Client: My target is a gp53-like domain-containing protein from Citrobacter, possibly just one domain of it: MSPIDYVRIPDKPGGLIIQWGTTPIIPKASWVDVTFPIPFPSSFLSLMAIFKEANSGCIEYRPYSGASLLTGCQIGEGGAAHYSGSNRAIYIAIGQ

The starting binder is a nanobody, numbered sequentially along its chain: EVQLVESGGGLVQAGGSLRLSCVASGITLEDHINAWYRQPPGNERDWVATIGGDRTYYADSVKGRFTVSRDNAKNTLYLQMNSLEPEDTATYYCWDGNNQIWGQGTLVTVSS

Backbone model:
């Protein structure tokens, strides 16, 4: 299984798709674009992410608007993260 | 430097075929999640197809007409496009999901 992949779980009401991967390097106080392995067919429900290296501070995601909503999001932090240099995050995205 | 370079675009009549290539340098595509996207003129980028390992997935609009494949020995991603329609006119981009890297695009124009 690739460190970036997705899985479809056929569930009778609506189904579930779980996608995961690694972001580009996230500079301090910055947001980077992340495209999912596949677009969600109908809804992007939630995403969780953590920095790949040891860090403190909050990591956030920001959904796209309009037609791009299902294809990815931005992931980043507002400048409170305590790291020197650059870092990547790992993410898990959930949707249908 | 990591680069993805698309080629094979051009002008084709409706019903025709084209094969797009995306050559990677600085990374190895084997075992990566790769995809093709397209951006029609004046519109947002649309997903076309994803390949990962032996699994392939397609947008409904291209299923049955387009085939994504990868030649690991040549470090190249392909998109075979058959039965082209004017709605397939777009700039086609390849993408490497493991590095979140896009190519520069190749223009496909399908005339009626």
């Amino acid at each position: 299984m690739s460190p970036i992949d997705y899985v479809r779980i056929p569930d009778k009401p609506g189904g579930l798709i779980i996608q995961w991967g690694t972001t580009p390097i996230i500079p301090k106080a910055s947001w980077v674009d992340v495209t999912f392995p596949i677009p969600f067919p109908s809804s992007f429900l939630s995403l969780m992410a953590i920095f790949k290296e040891a860090n403190s501070g909050c990591i956030e995601y920001r959904p796209y608007s309009g037609a791009s909503l299902l294809t990815g999001c931005q992931i980043g932090e507002g400048g409170a993260a305590h790291y020197s240099g650059s870092n990547r995050a790992i993410y898990i995205a959930i949707g249908q | 430097e990591v680069q993805l370079v698309e080629s094979g675009g051009g002008l084709v009549q409706a019903g025709g075929s084209l094969r797009l290539s995306c050559v990677a340098s600085g990374i190895t595509l084997e075992d990566h999640i790769n995809a093709w996207y397209r951006q029609p003129p004046g519109n947002e980028r649309d997903w076309v197809a994803t390949i990962g390992g032996d699994r392939t997935y397609y947008a409904d609009s291209v299923k049955g007409r387009f085939t994504v494949s990868r030649d690991n020995a040549k470090n190249t991603l392909y998109l075979q496009m058959n039965s082209l329609e004017p709605e397939d006119t777009a700039t086609y981009y390849c993408w490497d999901g493991n590095n979140q890297i896009w190519g520069q695009g190749t223009l496909v124009t399908v005339s009626s």

How does it sit?

Consultant: The structures and outcomes I describe come from a prediction model, so real binding may differ. The binder's Ile33, Thr50, Trp47 and Tyr57 gather around the target's Pro37–Pro39 loop and nearby Ile4–Arg8 stretch. Binder Arg55 forms a salt bridge with target Asp5, and binder Asn98 rests on target Ile4. The binder's Tyr37, Trp95, Gln100 and Trp102 converge on Thr35 in a target strand. This design is our first incumbent, the one to beat.

Client: After Arg55Lys+Asn98Leu, does the binder bind more or less avidly?

Consultant: Far less avidly, the model suggests, with no reliable pose. Arg55 holds target Asp5 and the Tyr6 backbone. Lysine keeps the charge but offers fewer hydrogen bonds, while Leu98 removes a polar group beside target Ile4. Either could be responsible.

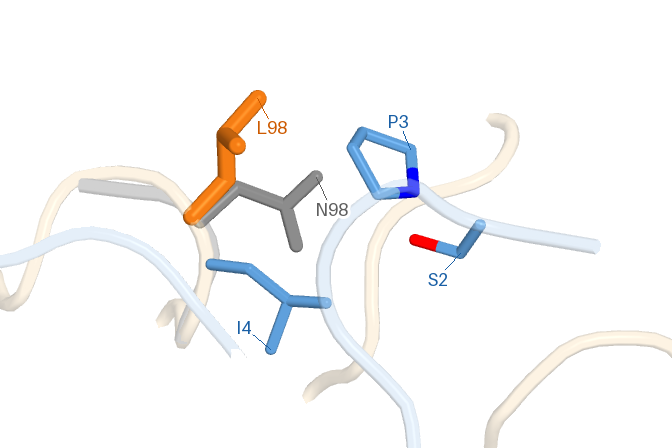
Asn98Leu overlaid on the earlier pose near Ser2, Pro3 and Ile4, with the old side chain gray, the new orange and target residues blue. In every panel, a dashed line is a polar contact in that particular model; the text follows the consensus of the predictions, so the two can differ.

Client: Is the Thr50Phe+Gly52Lys mutant predicted to bind more strongly?

Consultant: Yes, it appears to, and it becomes the incumbent. Phe50 gives up threonine's hydrogen bond to the target's Pro37 backbone but lies against Tyr6, Pro37 and Ile38, a patch suited to an aromatic ring. Where glycine had no steady contact, Lys52 hydrogen-bonds to target Ser2 and leans on Asp5. Together these gains seem to outweigh two further losses: binder Trp47 leaves target Ile38, and binder Arg55 releases the Tyr6 backbone.

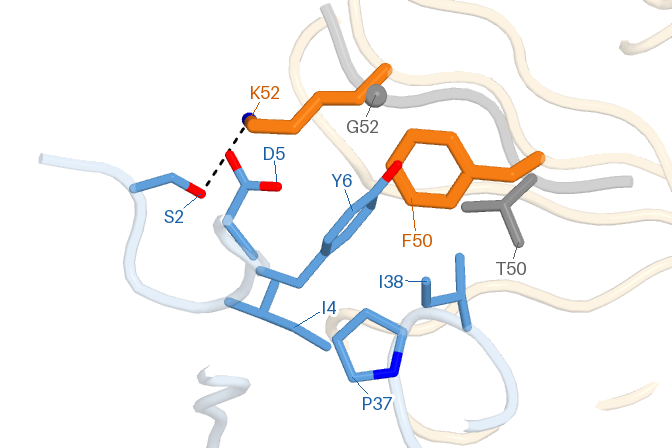
Thr50Phe+Gly52Lys with target Ser2, Asp5, Tyr6, Pro37 and Ile38.

Client: Does Tyr57His+Asn98Lys sacrifice binding strength?

Consultant: Yes, a great deal is predicted to go, along with any dependable pose. Binder Tyr57 only grazes target Tyr6 in the incumbent, so its contacts explain little. Lys98 might put a charge against the target's hydrophobic Ile4.

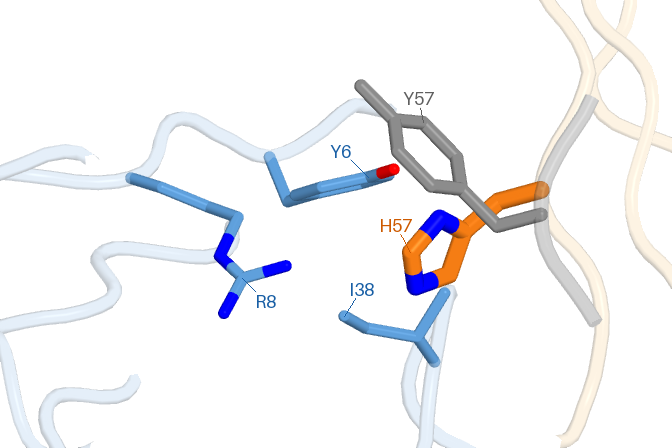
Tyr57His with target Tyr6, Arg8 and Ile38.

Client: Is binding worse or better with Phe50Leu+Arg55Met?

Consultant: Much worse in the model, which cannot place this mutant convincingly. Leucine offers less surface to the target's Tyr6, Pro37 and Ile38, and neutral methionine cannot form the Asp5 salt bridge.

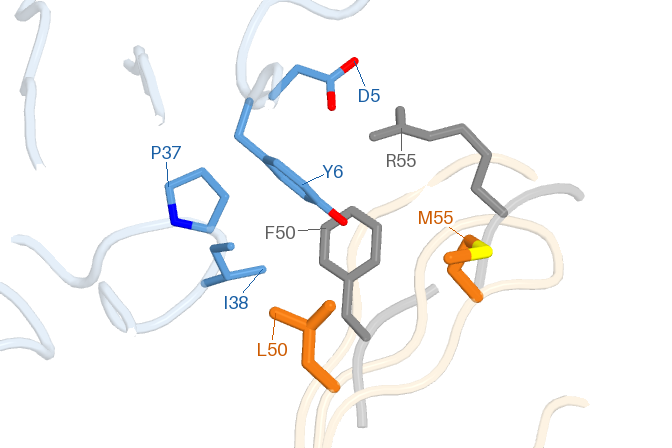
Phe50Leu+Arg55Met with target Asp5, Tyr6, Pro37 and Ile38.

Client: How would you describe the impact of Phe50Arg+Trp95Arg?

Consultant: Strongly negative, most likely, with no settled pose. Both rings rest on target Pro37, and Trp95 also covers Thr35. Arginines would bring charge to a largely nonpolar surface, where burying it is costly.

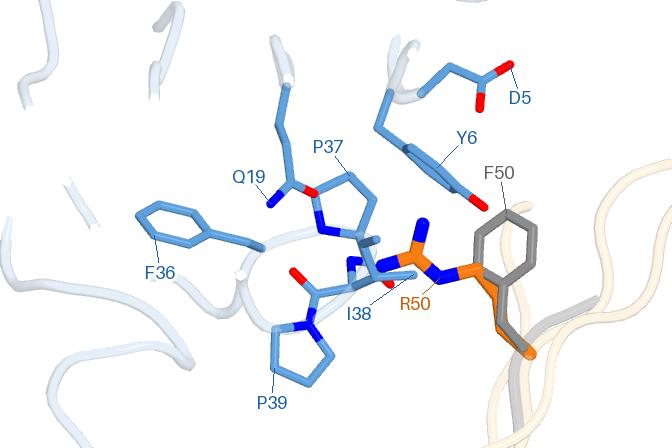
Phe50Arg overlaid on the earlier pose near target Tyr6, Pro37 and Ile38.

Client: Does Tyr57Phe+Gly97Ile bind more tightly than the incumbent?

Consultant: No, predicted binding is far weaker and the pose uncertain. Phe57 merely drops a hydroxyl. Binder Gly97 just brushes target Ile4, and a branched side chain there might crowd the interface or strain CDR3, the binder's third variable loop.

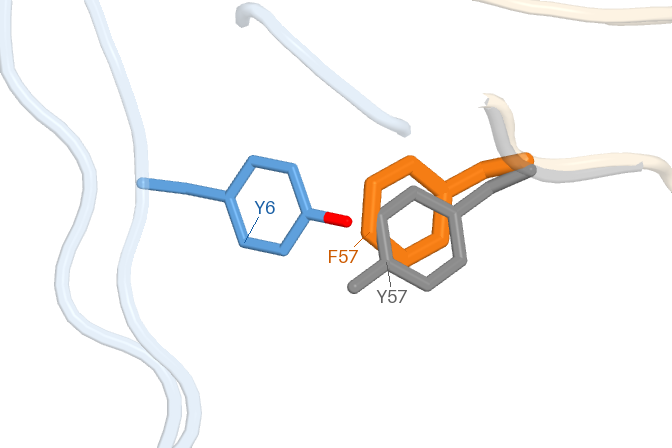
Tyr57Phe overlaid on the earlier pose near target Tyr6.

Client: After Tyr57Phe+Gln100Glu, is binding more or less avid?

Consultant: Much less, by prediction, with no trustworthy pose. Binder Gln100 lies against target Pro24, Val34 and Thr35 and hydrogen-bonds to the Thr35 backbone. Glutamate has the same shape but adds charge and loses the amide donor. Phe57 is present again, though, so it could be at fault.

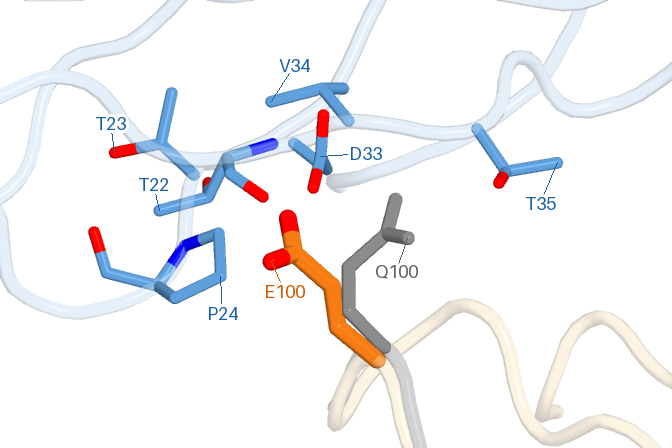
Gln100Glu overlaid on the earlier pose near target Pro24, Val34 and Thr35.

Client: Is the Ile33Leu+Lys52Leu mutant predicted to bind more strongly?

Consultant: No, it appears far weaker and finds no clear placement. Leu33 moves the branch point of a side chain fitted against target Ile4, Asp5 and Pro37. Leu52 cannot hydrogen-bond to target Ser2 and removes a positive charge beside Asp5.

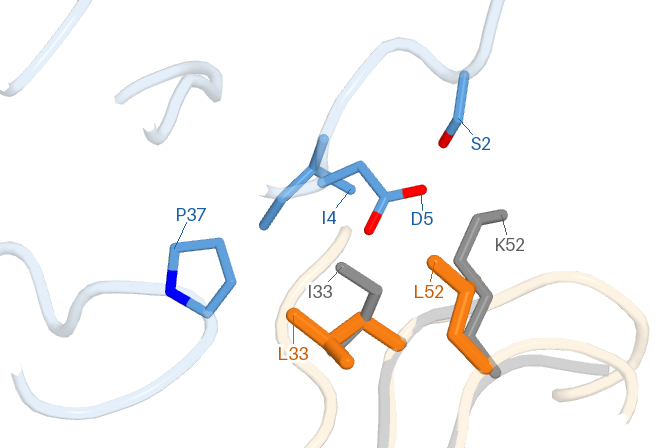
Ile33Leu+Lys52Leu overlaid on the earlier pose near target Ser2, Ile4, Asp5 and Pro37.

Client: Does Tyr57Leu+Gly97Lys sacrifice strength?

Consultant: Yes, the expected loss is large, and the pose becomes unreliable. Leu57 replaces a ring that scarcely meets the target, whereas Lys97 adds length and charge beside target Ile4. I suspect the lysine, but this pair cannot establish that.

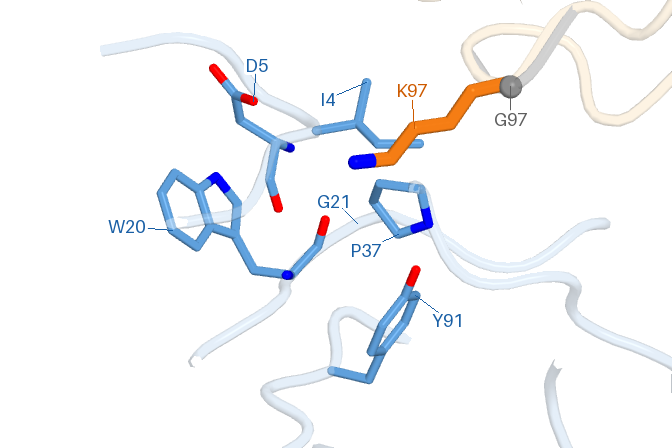
Gly97Lys overlaid on the earlier pose near target Ile4, Pro37 and Tyr91.

Client: Is binding worse or better with Trp95Ala+Asn98Leu?

Consultant: Far worse, as modelled, without a credible pose. Alanine would leave a gap where tryptophan covers target Thr35 and Pro37. Leu98 might seem a natural partner for target Ile4, but it does not rescue this mutant.

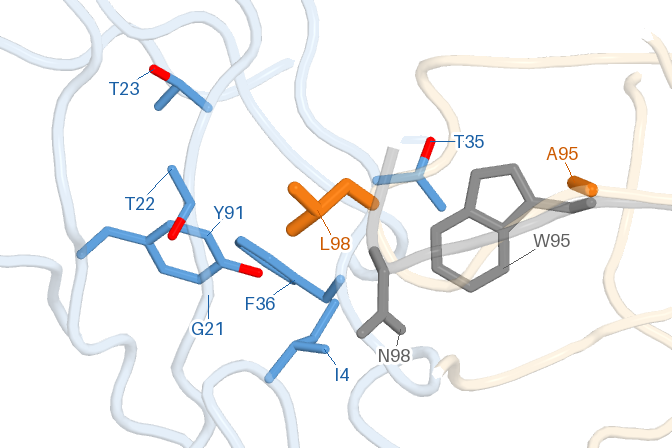
Trp95Ala+Asn98Leu overlaid on the earlier pose near target Ile4 and Thr35.

Client: What is the impact of Phe50Tyr+Gly97Met?

Consultant: Very negative, in all likelihood, leaving the model unsure of the pose. Tyr50 adds a hydroxyl that may lack room or a partner among target Tyr6, Pro37 and Ile38. Met97 again puts bulk where glycine skims target Ile4.

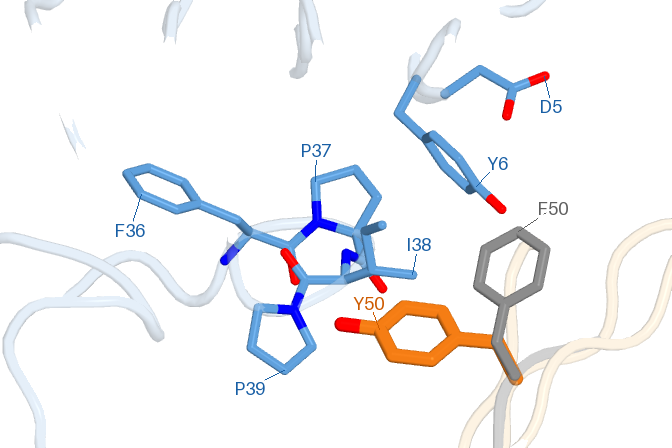
Phe50Tyr overlaid on the earlier pose near target Tyr6, Pro37 and Ile38.

Client: Does Ile33Ser+Gln100Phe bind more tightly than the incumbent?

Consultant: No, computed binding is much weaker, with no firm placement. Small, polar serine would give up hydrophobic contact with target Ile4 and Pro37. Phenylalanine cannot reproduce glutamine's side-chain hydrogen bonding at the target's Thr35 strand.

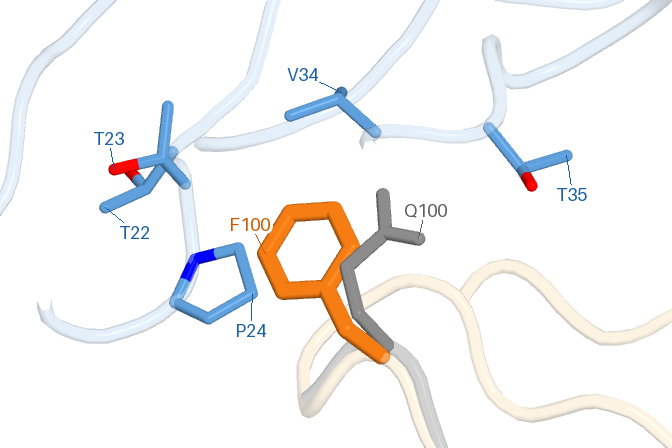
Gln100Phe overlaid on the earlier pose near target Pro24, Val34 and Thr35.

Client: After Tyr57Trp+Gln100Asn, does it bind more or less avidly?

Consultant: Far less avidly, the prediction says, and the pose is doubtful. Asparagine keeps the amide but is one carbon shorter, perhaps too short to reach the target's Thr35 backbone. Trp57 may also be too bulky beside target Tyr6.

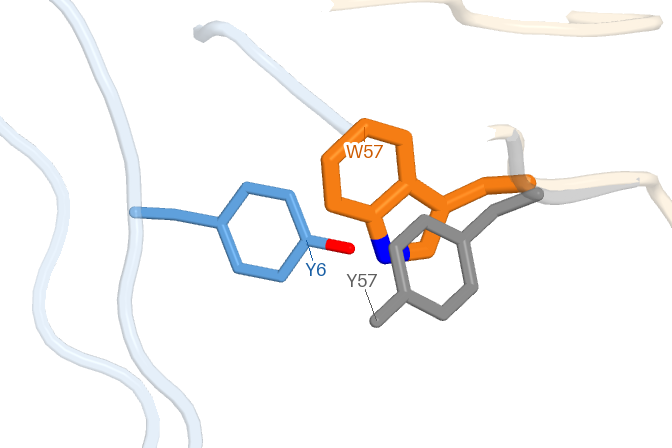
Tyr57Trp overlaid on the earlier pose near target Tyr6.

Client: Is the Phe50Tyr+Asn98Asp mutant predicted to bind more strongly?

Consultant: No, it looks much weaker and lacks a convincing pose. Asp98 would set a charge against target Ile4. This is also another setback involving Tyr50, which casts suspicion on its hydroxyl without isolating it.

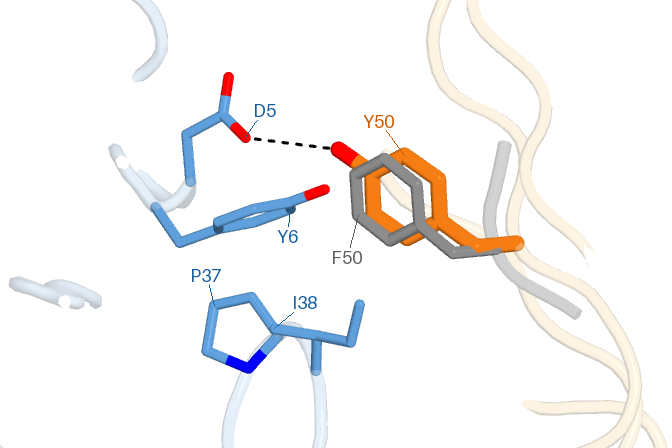
Phe50Tyr with target Asp5, Tyr6, Pro37 and Ile38.

Client: Does Lys52Arg+Gly97Arg sacrifice strength?

Consultant: Yes, heavily, according to the model, which settles on no pose. Arg52 keeps the charge near target Asp5, though its broader tip may suit Ser2 less well. Arg97 is the more drastic edit, replacing glycine beside target Ile4.

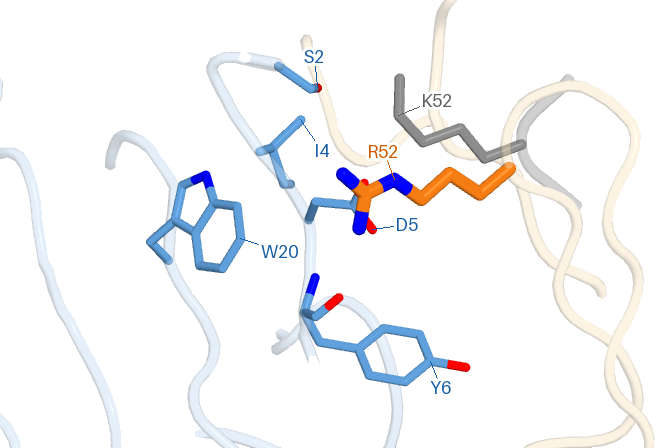
Lys52Arg overlaid on the earlier pose near target Ser2, Ile4 and Asp5.

Client: Is binding worse or better with Ile33Val+Tyr57Leu?

Consultant: Better, by prediction, so this is the new incumbent, retaining Phe50 and Lys52. Val33 keeps target Ile4 and Pro37 while withdrawing from charged Asp5. Leu57 trades a glancing touch on target Tyr6 for hydrophobic contact with Ile38. Neither edit can take sole credit, but Leu57 is evidently acceptable here, which points toward Lys97 in their earlier pairing.

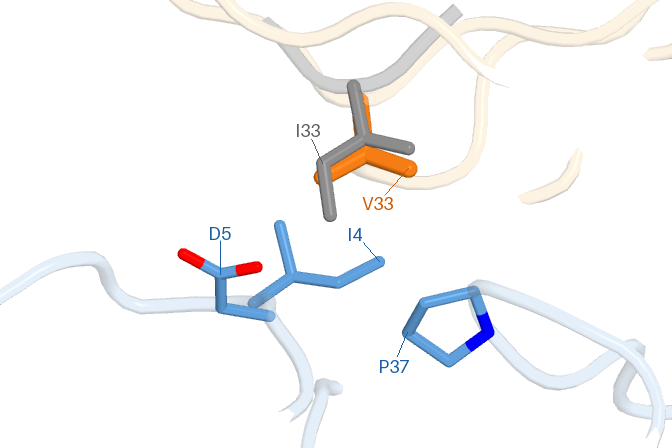
Ile33Val with target Ile4, Asp5 and Pro37.

Client: How would you describe the impact of Leu57Gly+Gln100Met?

Consultant: Sharply negative, most likely, with no dependable pose. Glycine removes the side chain that meets target Ile38. Methionine roughly matches glutamine's size but lacks an amide to bond with the target's Thr35 backbone.

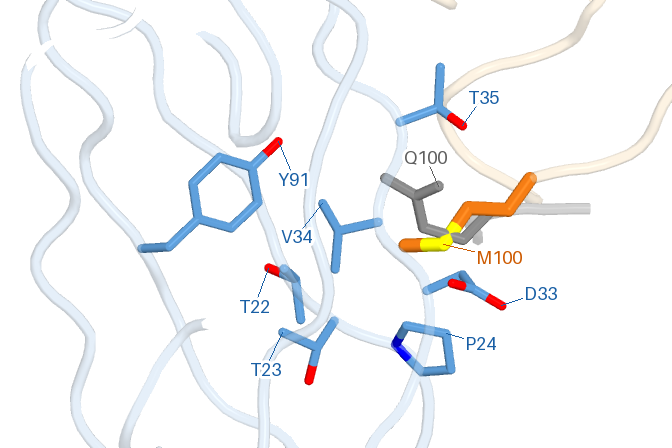
Gln100Met with target Pro24, Val34 and Thr35.

Client: Does Phe50Thr+Arg55Ile bind more tightly than the incumbent?

Consultant: No, it is predicted to be far weaker, and its placement is unclear. Returning to Thr50 removes the ring from target Tyr6, Pro37 and Ile38. Threonine supported a pose in the starting design, but alongside the Asp5 salt bridge, which Ile55 cannot make.

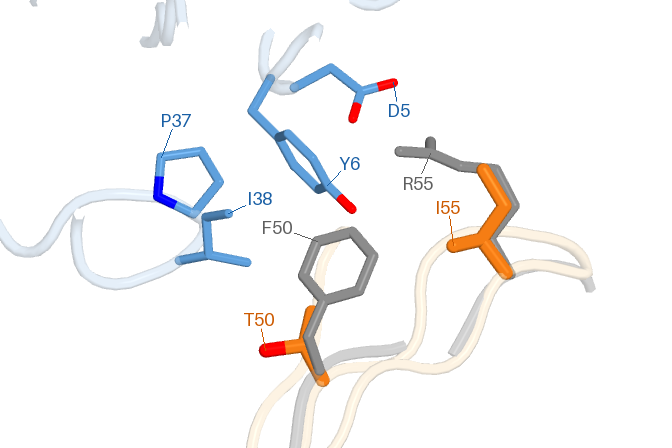
Phe50Thr+Arg55Ile overlaid on the earlier pose near target Asp5, Tyr6, Pro37 and Ile38.

Client: After Val33Ile+Gly97Phe, is binding more or less avid?

Consultant: Much less avid, the model suggests, with no reliable pose. Ile33 fitted against target Ile4 and Pro37 in earlier incumbents, so Phe97 is the likelier cause. Every mutant replacing binder Gly97 fares badly, although each carries a second edit.

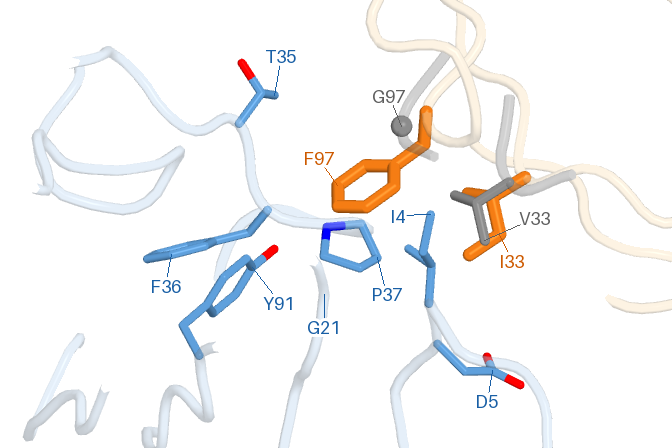
Val33Ile+Gly97Phe with target Ile4, Thr35, Pro37 and Tyr91.

Client: Which design comes out best overall?

Consultant: The one carrying Ile33Val+Thr50Phe+Gly52Lys+Tyr57Leu: EVQLVESGGGLVQAGGSLRLSCVASGITLEDHVNAWYRQPPGNERDWVAFIKGDRTLYADSVKGRFTVSRDNAKNTLYLQMNSLEPEDTATYYCWDGNNQIWGQGTLVTVSS

It is predicted to bind far better than the start, though confidence in its interface is only moderate. Its framework Glu44 also hydrogen-bonds to the side chain and backbone of target Ser68.

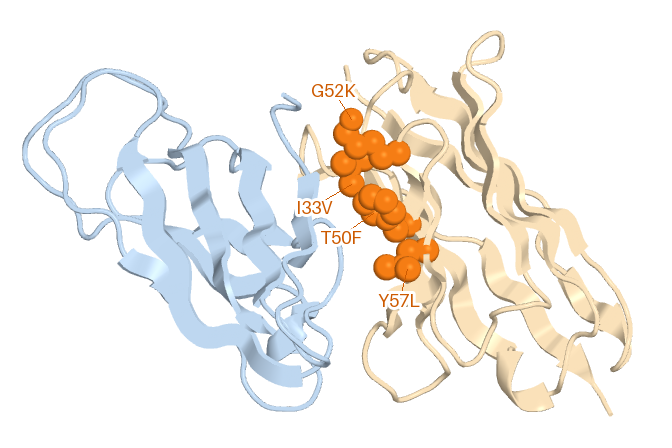
The final complex, with the target pale blue, the binder pale orange and side chains that differ from the start as orange spheres.

Client: So what does this target want from a binder?

Consultant: The predictions favor hydrophobic cover for the target's Pro37–Pro39 loop, from binder Phe50, compact Val33 and Leu57, and framework Trp47. At the target's Ser2 and Asp5, they favor long, positive side chains, with binder Lys52 supplying a hydrogen bond and Arg55 the salt bridge. Around target Thr35, they favor the binder's aromatic Tyr37, Trp95 and Trp102, with Gln100 bonding to the strand's backbone. Beside target Ile4, they favor keeping binder Gly97 and small, neutral Asn98.

They argue against bulk at binder position 97, charge against the nonpolar patches, and replacing Phe50, Arg55, Trp95 or Gln100, even with close relatives. Because the edits all come in pairs, each single-position preference remains an inference.